The target was a DUF6881 domain-containing protein from the bacterium Cohnella, and the sequence used may be only one domain of it. The binder was a nanobody, a single antibody domain that reaches its target mainly through three loops, CDR1, CDR2 and CDR3. Everything reported here was computed, not measured: both the structures and the rankings are a model's in silico predictions of binding. Residues are numbered sequentially along each chain shown, not by an antibody scheme.

Target sequence: MFIKVIWFHQFVEEPVLLYSELDCERYEIRKIEFFRNNKVGFASEEIECADTALGSQPVPKLTEINKNNEFYGIEISKDEFEVIWKDTLDKLK

Starting nanobody: QVQLVESGGGSVQAGGSLRLSCAASGVLSDIYGMGWFRQAPGKQREFVAAIELGTGSTYYADSVKGRFTITRDNAKNTMYLQMDSLKPEDTAVYYCNAKPSPFAGPKSGYWGQGTQVTVSS

Modelled complex:
């Protein structure tokens, strides 16, 4: 399952936009985090970049996430996630 | 702004028990969940346990399941970690953590200063 979440907040060091691949138990397999200062982090089981790492807790269902106006979450296609993932890795050069 | 104050660390013999406390103050509406991480010398900080404040749902690392219990006292804004059947491998600095959302990463959020737990064989 692939999701995109916009997080509206004023914290300096928390992500504002997240793309995540989740397993069947909703644990993160891969994720990409975008921060305010154009900083980008990403993580998988094999790679971590910047301060981004996979969480140890399941991600709540989108219906629960969207009850709070602080968030806007949607399901996305695998293809959309893969484009963002490849773009992020290519910028590591 | 959230402040976290840890207590309850110390030294025990293997098989013994300790209870850690983490008192939270400040803007408590900013907190989605609280938890414990630990770091042994020469190792990366690792997840131990967490509790979601809204639901009361708890999560544990496999290495501590059945031995550690996380709880919260809502009236005191305090989280506890009961550690039973302690092993030398549990020796570490234990850090309290509070996260503002389910999307705050394992390294982000608010952190306490850490409390040393030492388990002798």
């Amino acid at each position: 399952m692939f999701i995109k979440v916009i997080w509206f907040h004023q914290f300096v060091e928390e992500p504002v936009l997240l793309y995540s691949e989740l397993d069947c138990e909703r644990y993160e397999i891969r994720k990409i985090e975008f921060f305010r200062n154009n900083k980008v982090g990403f993580a998988s089981e094999e790679i971590e970049c910047a301060d981004t790492a996979l969480g140890s807790q399941p991600v709540p269902k989108l219906t629960e996430i969207n009850k709070n106006n602080e968030f806007y979450g949607i399901e996305i296609s695998k293809d959309e996630f893969e484009v963002i993932w490849k773009d992020t890795l290519d910028k590591l050069k | 702004q959230v402040q976290l104050v840890e207590s309850g660390g110390g030294s025990v013999q293997a098989g013994g028990s300790l209870r850690l406390s983490c008192a939270a103050s400040g803007v408590l509406s900013d907190i989605y969940g609280m938890g414990w991480f630990r770091q042994a010398p020469g190792k990366q900080r690792e997840f131990v346990a967490a509790i979601e404040l809204g639901t009361g749902s708890t999560y544990y690392a496999d290495s501590v399941k059945g031995r550690f219990t996380i709880t919260r006292d809502n009236a005191k804004n305090t989280m506890y970690l009961q550690m039973d059947s302690l092993k030398p491998e549990d020796t570490a600095v234990y850090y309290c953590n509070a996260k503002p959302s389910p999307f705050a990463g394992p390294k982000s959020g608010y952190w306490g200063q850490g409390t040393q737990v030492t388990v002798s064989s």

The starting design was modelled against a largely greasy surface with acidic residues around it. The target's strand residues V5, W7, L18 and F71, together with helix residue I65, formed a hydrophobic patch, which F103 of the binder's CDR3 filled. Nearby loops contributed F11 and E14, and a long loop from D51 to P60 ran along the other side. CDR3 supplied most of the contacts, helped by Y59 in CDR2 and the framework residue F47. This nanobody was the first baseline.

## Design 1: D30E and G109N

The replacements were D30E in CDR1 and G109N near the end of CDR3. The pair ranked far lower than the baseline, which was kept. D30 had only grazed the target's F11, while the backbone of G109 had hydrogen-bonded to the target's E14. The model could not place the variant dependably, so its new contacts are unknown. One possible reason is crowding, since N109 put a side chain where glycine had none, but the two replacements were not separated.

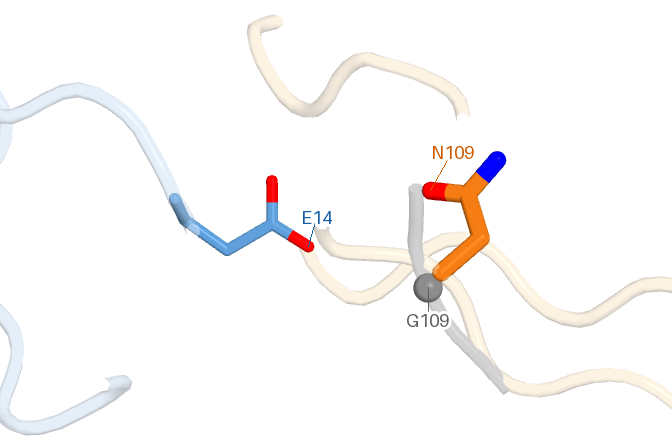
G109N laid onto the earlier design's pose, with the old side chain in gray, the new one in orange and the target's E14 in blue. The close-ups each come from a single predicted structure, whose polar contacts are dashed; the text counts only contacts that most of the models share.

## Design 2: D30N and Y32F

Both replacements, D30N and Y32F, lay in CDR1. Predicted affinity was essentially unchanged, and the baseline stayed in place. N30 shifted its slight contact from the target's F11 to E70, and F32 lost the light touch Y32 had made on P60. Elsewhere, the binder's K107 gained a salt bridge with the target's D51. The charge of D30 and the hydroxyl of Y32 had probably contributed little here, although opposing effects could also have cancelled.

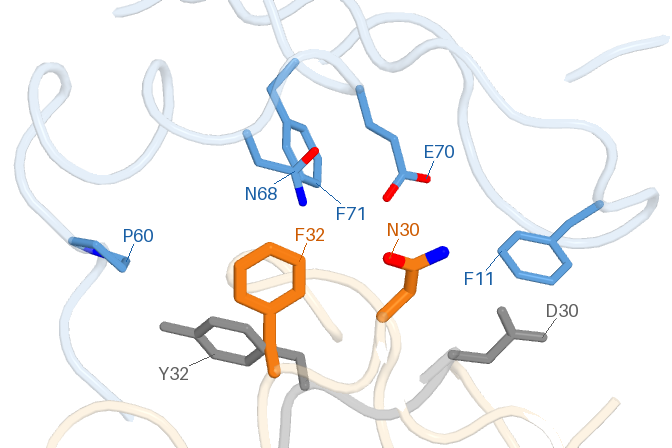
D30N and Y32F near the target's F11, P60, E70 and F71.

## Design 3: A50P

Here A50, at the start of CDR2, became proline. The variant was a poorer predicted binder and was not carried forward. A50 had made only a light contact with the target's Q57, so little direct interaction was at stake, and the model gave no reliable pose for P50. Proline's rigid ring may have disturbed the local backbone.

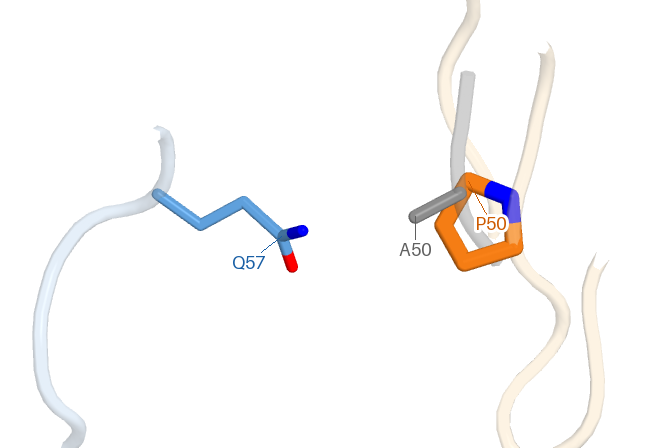
A50P beside the target's Q57.

## Design 4: P100L and G105N

Two CDR3 positions changed together, P100L and G105N. The design ranked higher and became the new baseline. L100 kept the same three neighbors as P100, the target's W7, F11 and E14. N105 lightly touched K31, E33, D51, T52 and A53, where G105 had touched only E14 and K31. D30 now rested against F11, P102 reached F71, and K99 hydrogen-bonded to Q57, while S108 and G109 lost their hydrogen bonds to E14. A flexible, greasy leucine plausibly suited W7 and F11, but the gain belongs to the pair.

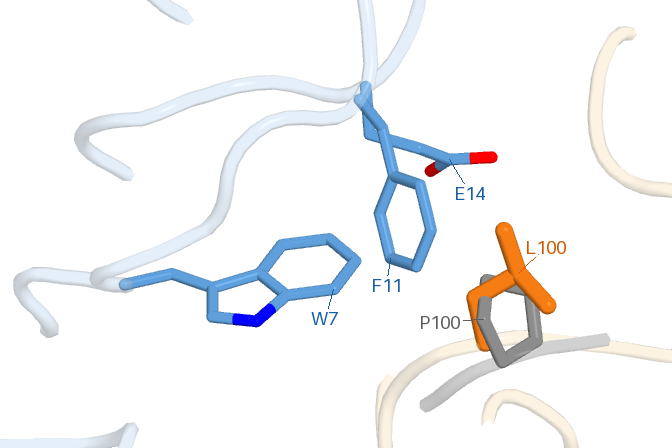
P100L against the target's W7, F11 and E14.

## Design 5: L100F and A104Y

L100F and A104Y each placed an aromatic ring in CDR3. The pair was predicted to destabilize the complex severely, and the baseline was retained. L100 had been in contact with the target's W7, F11 and E14, and A104 had lain lightly against K31, G55 and Q57. Neither new side chain was placed with confidence. Both additions were bulky, so crowding is a reasonable inference, though which ring did more harm is unknown.

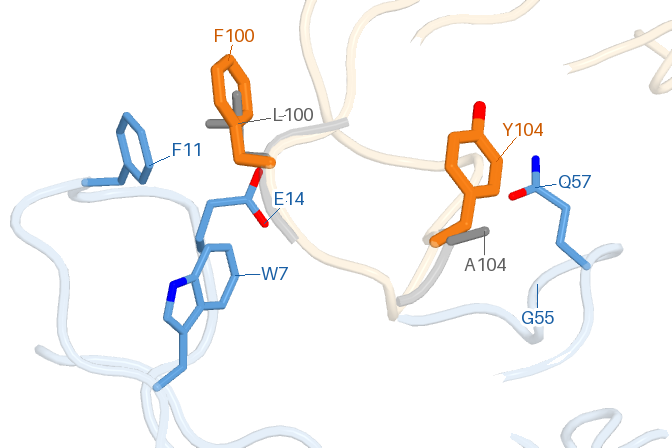
L100F and A104Y near the target's W7, F11, E14, G55 and Q57.

## Design 6: Y59I and L100D

This design combined Y59I in CDR2 with L100D in CDR3. It ranked far lower and was set aside. Y59 had pressed its ring against the target's P58, and L100 had covered W7 and F11 beside E14. No trustworthy pose was found for the variant. Aspartate would bring a negative charge to a greasy site next to an acidic residue, a likely handicap, but the loss of the tyrosine ring may have mattered too.

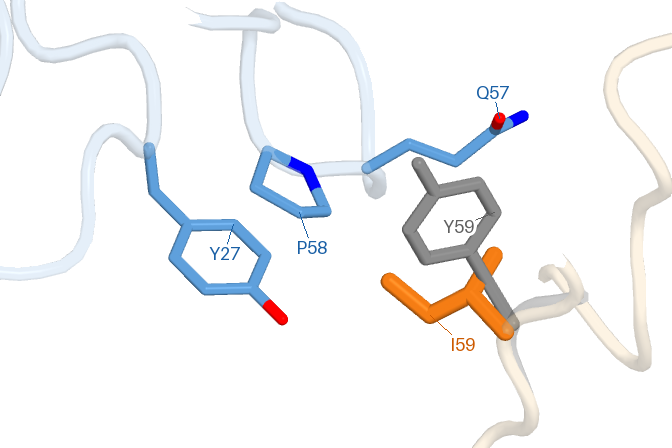
Y59I laid onto the earlier design's pose, near the target's Y27, Q57 and P58.

## Design 7: S101T and N105D

S101T and N105D were both conservative replacements in CDR3. Predicted affinity was nevertheless far lower, and the baseline did not change. S101 had sat against the target's W7 and F71, while N105 had lightly touched K31, E33, D51, T52 and A53. The model did not settle on a confident arrangement. An aspartate near E33 and D51 would probably meet charge repulsion, but the extra methyl group of T101 could equally have contributed.

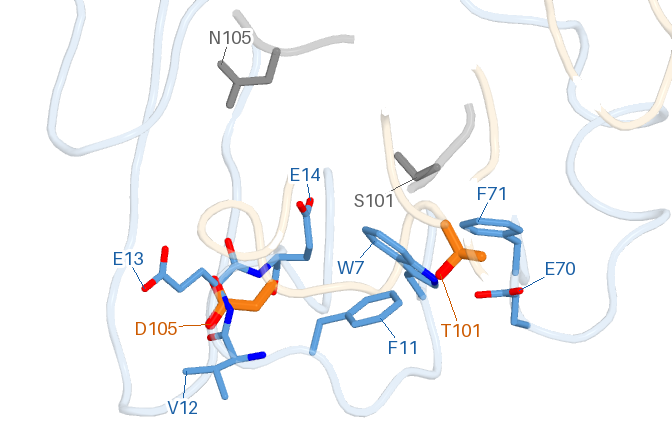
N105D and S101T laid onto the earlier design's pose, with the target's W7, F11, E14 and F71 among the residues drawn.

## Design 8: D30H and G33Y

D30H and G33Y were both made in CDR1. The result was a better predicted binder, which replaced the baseline. H30 kept the contact with the target's F11 and added a hydrogen bond to E70. Y33 covered Q57, which G33 had not reached. P106 also gained contact with L54, while K99 lost its hydrogen bond to Q57. Exchanging an acidic side chain for histidine beside E70 is a plausible source of benefit, though Y33 may share the credit.

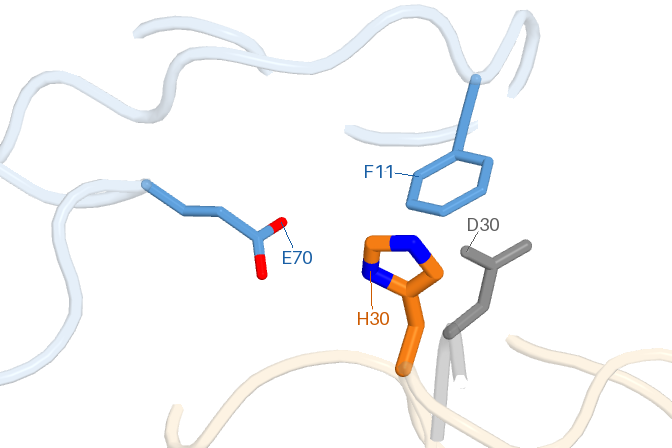
D30H beside the target's F11 and E70.

## Design 9: S101V

S101 in CDR3 was replaced by valine, with nothing else altered. The variant ranked far lower, and the baseline stood. S101 had been lodged against the target's W7 and F71, and V101 could not be confidently placed. Because the replacement was made alone, the loss can be assigned to this position. Valine is bulkier than serine and lacks its hydroxyl, and either difference may have been costly in so close a contact.

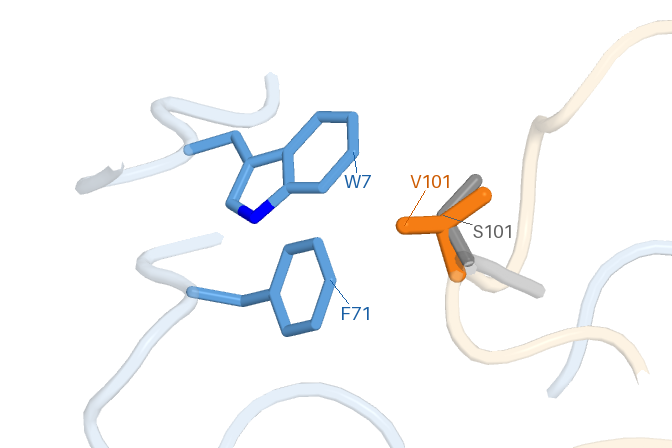
S101V beside the target's W7 and F71.

## Design 10: A104T

A104, also in CDR3, became threonine. Its predicted binding was about equal to that of the baseline, which was not replaced. A104 had rested on the target's Q57. T104 kept that contact and added a hydrogen bond to Q57, while its backbone hydrogen-bonded to K31 and to the backbone of G55. The longer list of contacts brought no predicted gain, and the contacts alone do not show why.

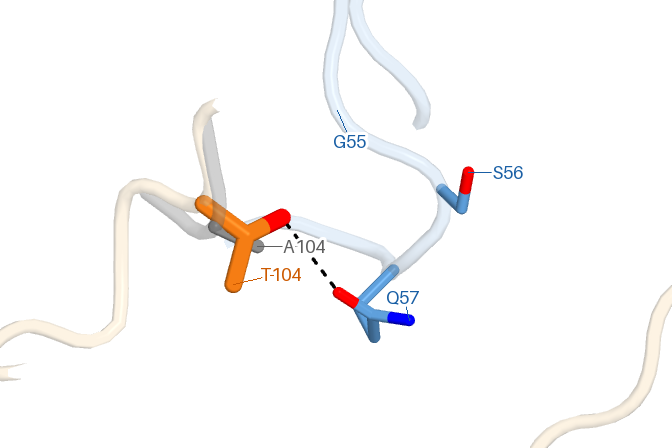
A104T near the target's G55, S56 and Q57.

## Design 11: T55N and F103V

The replacements were T55N in CDR2 and F103V in CDR3. Together they left the ranking about where it was, so neither was carried forward. F103 had filled the patch formed by the target's V5, L18, V59, I65 and F71, and its backbone had hydrogen-bonded to K31. V103 retained only L18 and V59. P102 gained contact with I65, but F47 lost Q57 and S101 lost F71. Position 55 touched nothing before or after. Valine was still greasy, which may explain why a smaller side chain was tolerated.

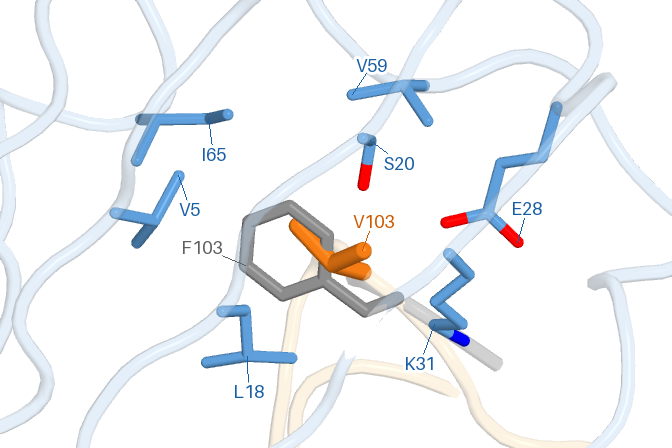
F103V near the target's V5, L18, K31, V59 and I65.

## Design 12: S57T and F103V

F103V appeared again, now with S57T in CDR2. This combination ranked higher and became the baseline. V103 again touched the target's L18 and V59, P102 again reached I65, and the same contacts from F47 and S101 disappeared. In addition, Y32 settled on F71, and the backbone of A104 hydrogen-bonded to K31. Neither S57 nor T57 touched the target, so the contacts do not explain how S57T might have helped, and the gain cannot be divided between the two replacements.

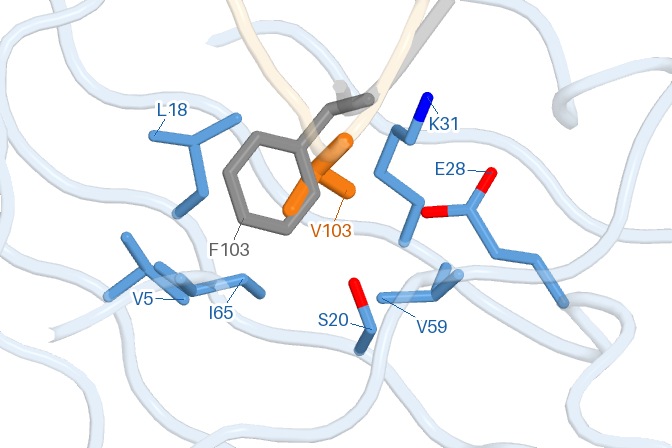
F103V, here made alongside S57T, near the target's V5, L18, K31, V59 and I65.

## Design 13: L100N

L100 was replaced by asparagine, alone. The variant was a poorer predicted binder, and the baseline was kept. N100 still lay against the target's W7 and F11 and even gained a hydrogen bond to E14, while S101 regained F71. The likely reason is polarity: asparagine suits the greasy faces of W7 and F11 less well than leucine, and the new hydrogen bond did not make up the difference.

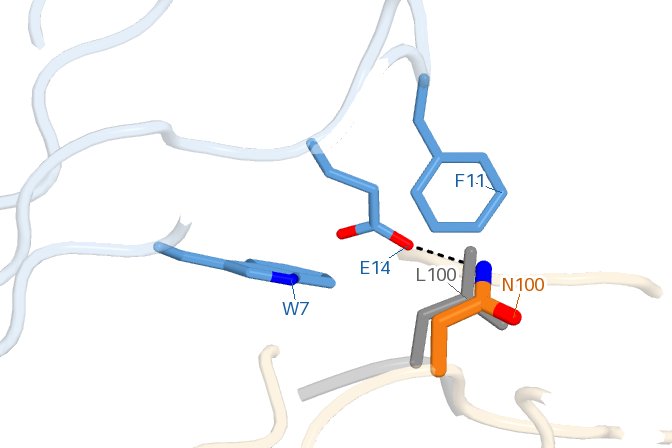
L100N near the target's W7, F11 and E14.

## Design 14: P102F and V103W

Neighboring CDR3 residues were enlarged by P102F and V103W. The complex was predicted to be strongly destabilized, and the baseline remained. F102 kept the target's P60, I65 and F71 and added V59. W103 left V59 but touched V5, W7, P15, L17 and L18. F47 also regained Q57. Against this, H30 lost its hydrogen bond to E70 and Y32 lost F71. The added bulk may have disturbed the CDR1 contacts, so more hydrophobic contact did not mean a better prediction.

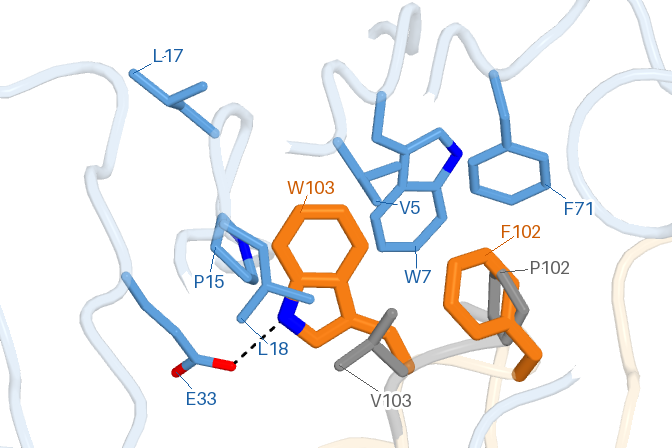
P102F and V103W near the target's V5, W7, L17, L18 and F71.

## Design 15: S101R and N105P

S101R and N105P were introduced together in CDR3. The pair ranked far lower and was discarded. S101 had rested on the target's W7, and the side chain of N105 had hydrogen-bonded to E33 and to the backbone of D51. The variant had no dependable pose. Proline cannot supply the side-chain hydrogen bonds of asparagine, a probable cost, but the long, charged R101 was also a drastic change.

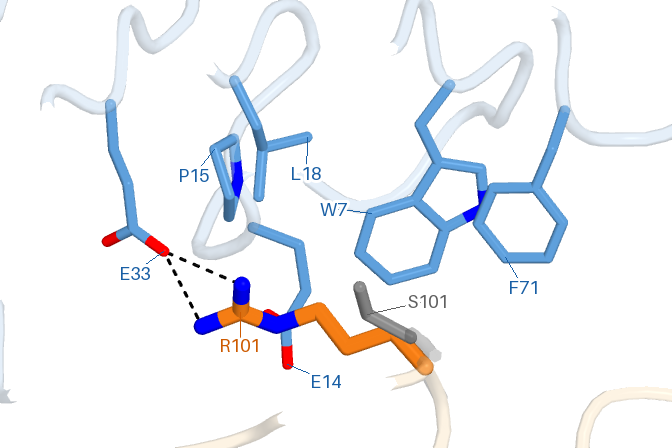
S101R near the target's W7, E14, L18, E33 and F71.

## Design 16: E52N and T55N

E52N and T55N were both located in CDR2. Predicted affinity was higher, and the design became the baseline. E52 had only brushed the target's P60, and N52 made no lasting contact. T55 had lightly touched E64, whereas N55 hydrogen-bonded to it. Asparagine's polar side chain plausibly suited this acidic residue, but removing the negative charge of E52 may also have helped.

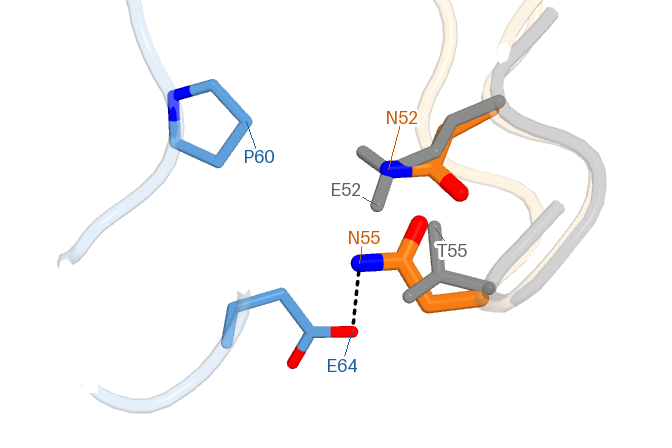
E52N and T55N near the target's P60 and E64.

## Design 17: Y59R and S101A

Y59R in CDR2 was paired with S101A in CDR3. The design ranked far lower, leaving the baseline in force. R59 hydrogen-bonded to the backbone of the target's S56 and lay against S56 and Q57, but lost P58. A101 kept W7 and regained F71. V103 and G109 gained backbone hydrogen bonds to K31 and E14, and N105 reached A53. These gains do not explain the drop. Losing the tyrosine ring at P58 is one candidate, but the two replacements were not separated.

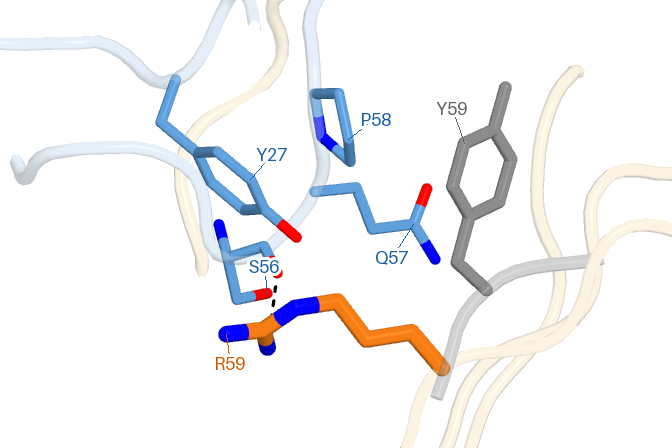
Y59R near the target's Y27, S56, Q57 and P58.

## Design 18: K99L

K99, at the start of CDR3, was replaced by leucine, alone. The design was a better predicted binder and became the baseline. Neither K99 nor L99 held a steady contact with the target, so any benefit was indirect. Nearby, A104 regained Q57, the side chain of N105 hydrogen-bonded to the backbone of A53, and K107 settled on T52, while Y33 lost Q57 and P106 lost L54. Why leucine favored this arrangement is not clear from the contacts.

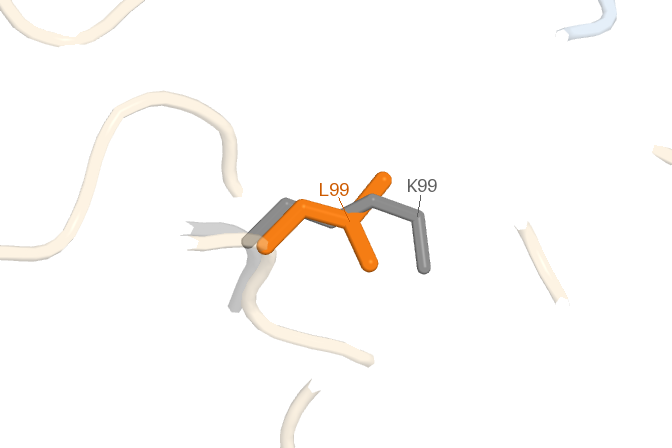
K99L, with no target residue close enough to be drawn.

## The final design

The last baseline was the best overall and ranked far higher than the starting nanobody. It carried D30H, G33Y, E52N, T55N, S57T, K99L, P100L, F103V and G105N, and its predicted interface was confident.

Final nanobody: QVQLVESGGGSVQAGGSLRLSCAASGVLSHIYYMGWFRQAPGKQREFVAAINLGNGTTYYADSVKGRFTITRDNAKNTMYLQMDSLKPEDTAVYYCNALLSPVANPKSGYWGQGTQVTVSS

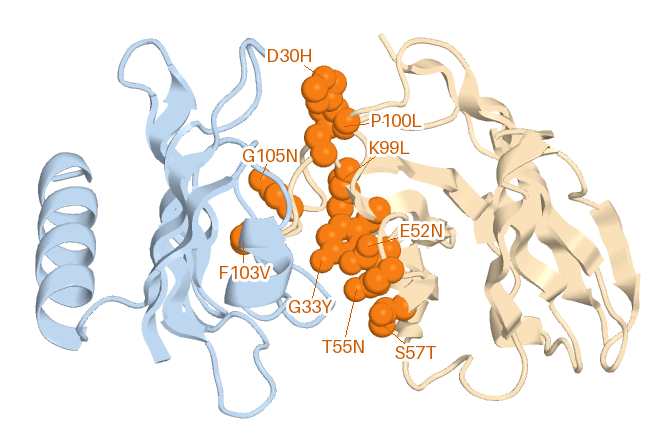
The whole final complex, with the target in pale blue, the binder in pale orange and the side chains that differ from the start as orange spheres.

## What this target asks of a binder

The predictions favor a CDR3 that covers the target's greasy patch without overfilling it. Position 100 calls for a medium-sized hydrophobic side chain against W7 and F11: leucine was part of a gain, and asparagine alone was worse. Position 101 favors serine. Valine alone was far worse, and threonine, arginine and alanine all appeared in pairs that fell equally badly. P102 and V103 covered the patch in the final model, while larger aromatics at both positions together were strongly disfavored.

Along the target's D51 to P60 loop, a small residue at 104 appears sufficient, since alanine and threonine ranked alike. N105 offers neutral, polar hydrogen bonding to E33 and to the backbone of D51 and A53; aspartate and proline occurred only in failing pairs that also altered S101. K107 formed a salt bridge with E48 in the final model, as suits a basic residue, although it was never varied.

At the edges, the predictions favor Y59 for its aromatic contact with Q57 and P58, H30 beside F11 and E70, and N55 beside E64, though all three rest on paired replacements. Acidic side chains near the target's many glutamates and aspartates are best avoided, as are proline at position 50 and extra bulk in the tight parts of CDR3. Finally, K99L shows that a residue without direct contact can still matter, and designs 14 and 17 show that added contacts do not guarantee a better prediction.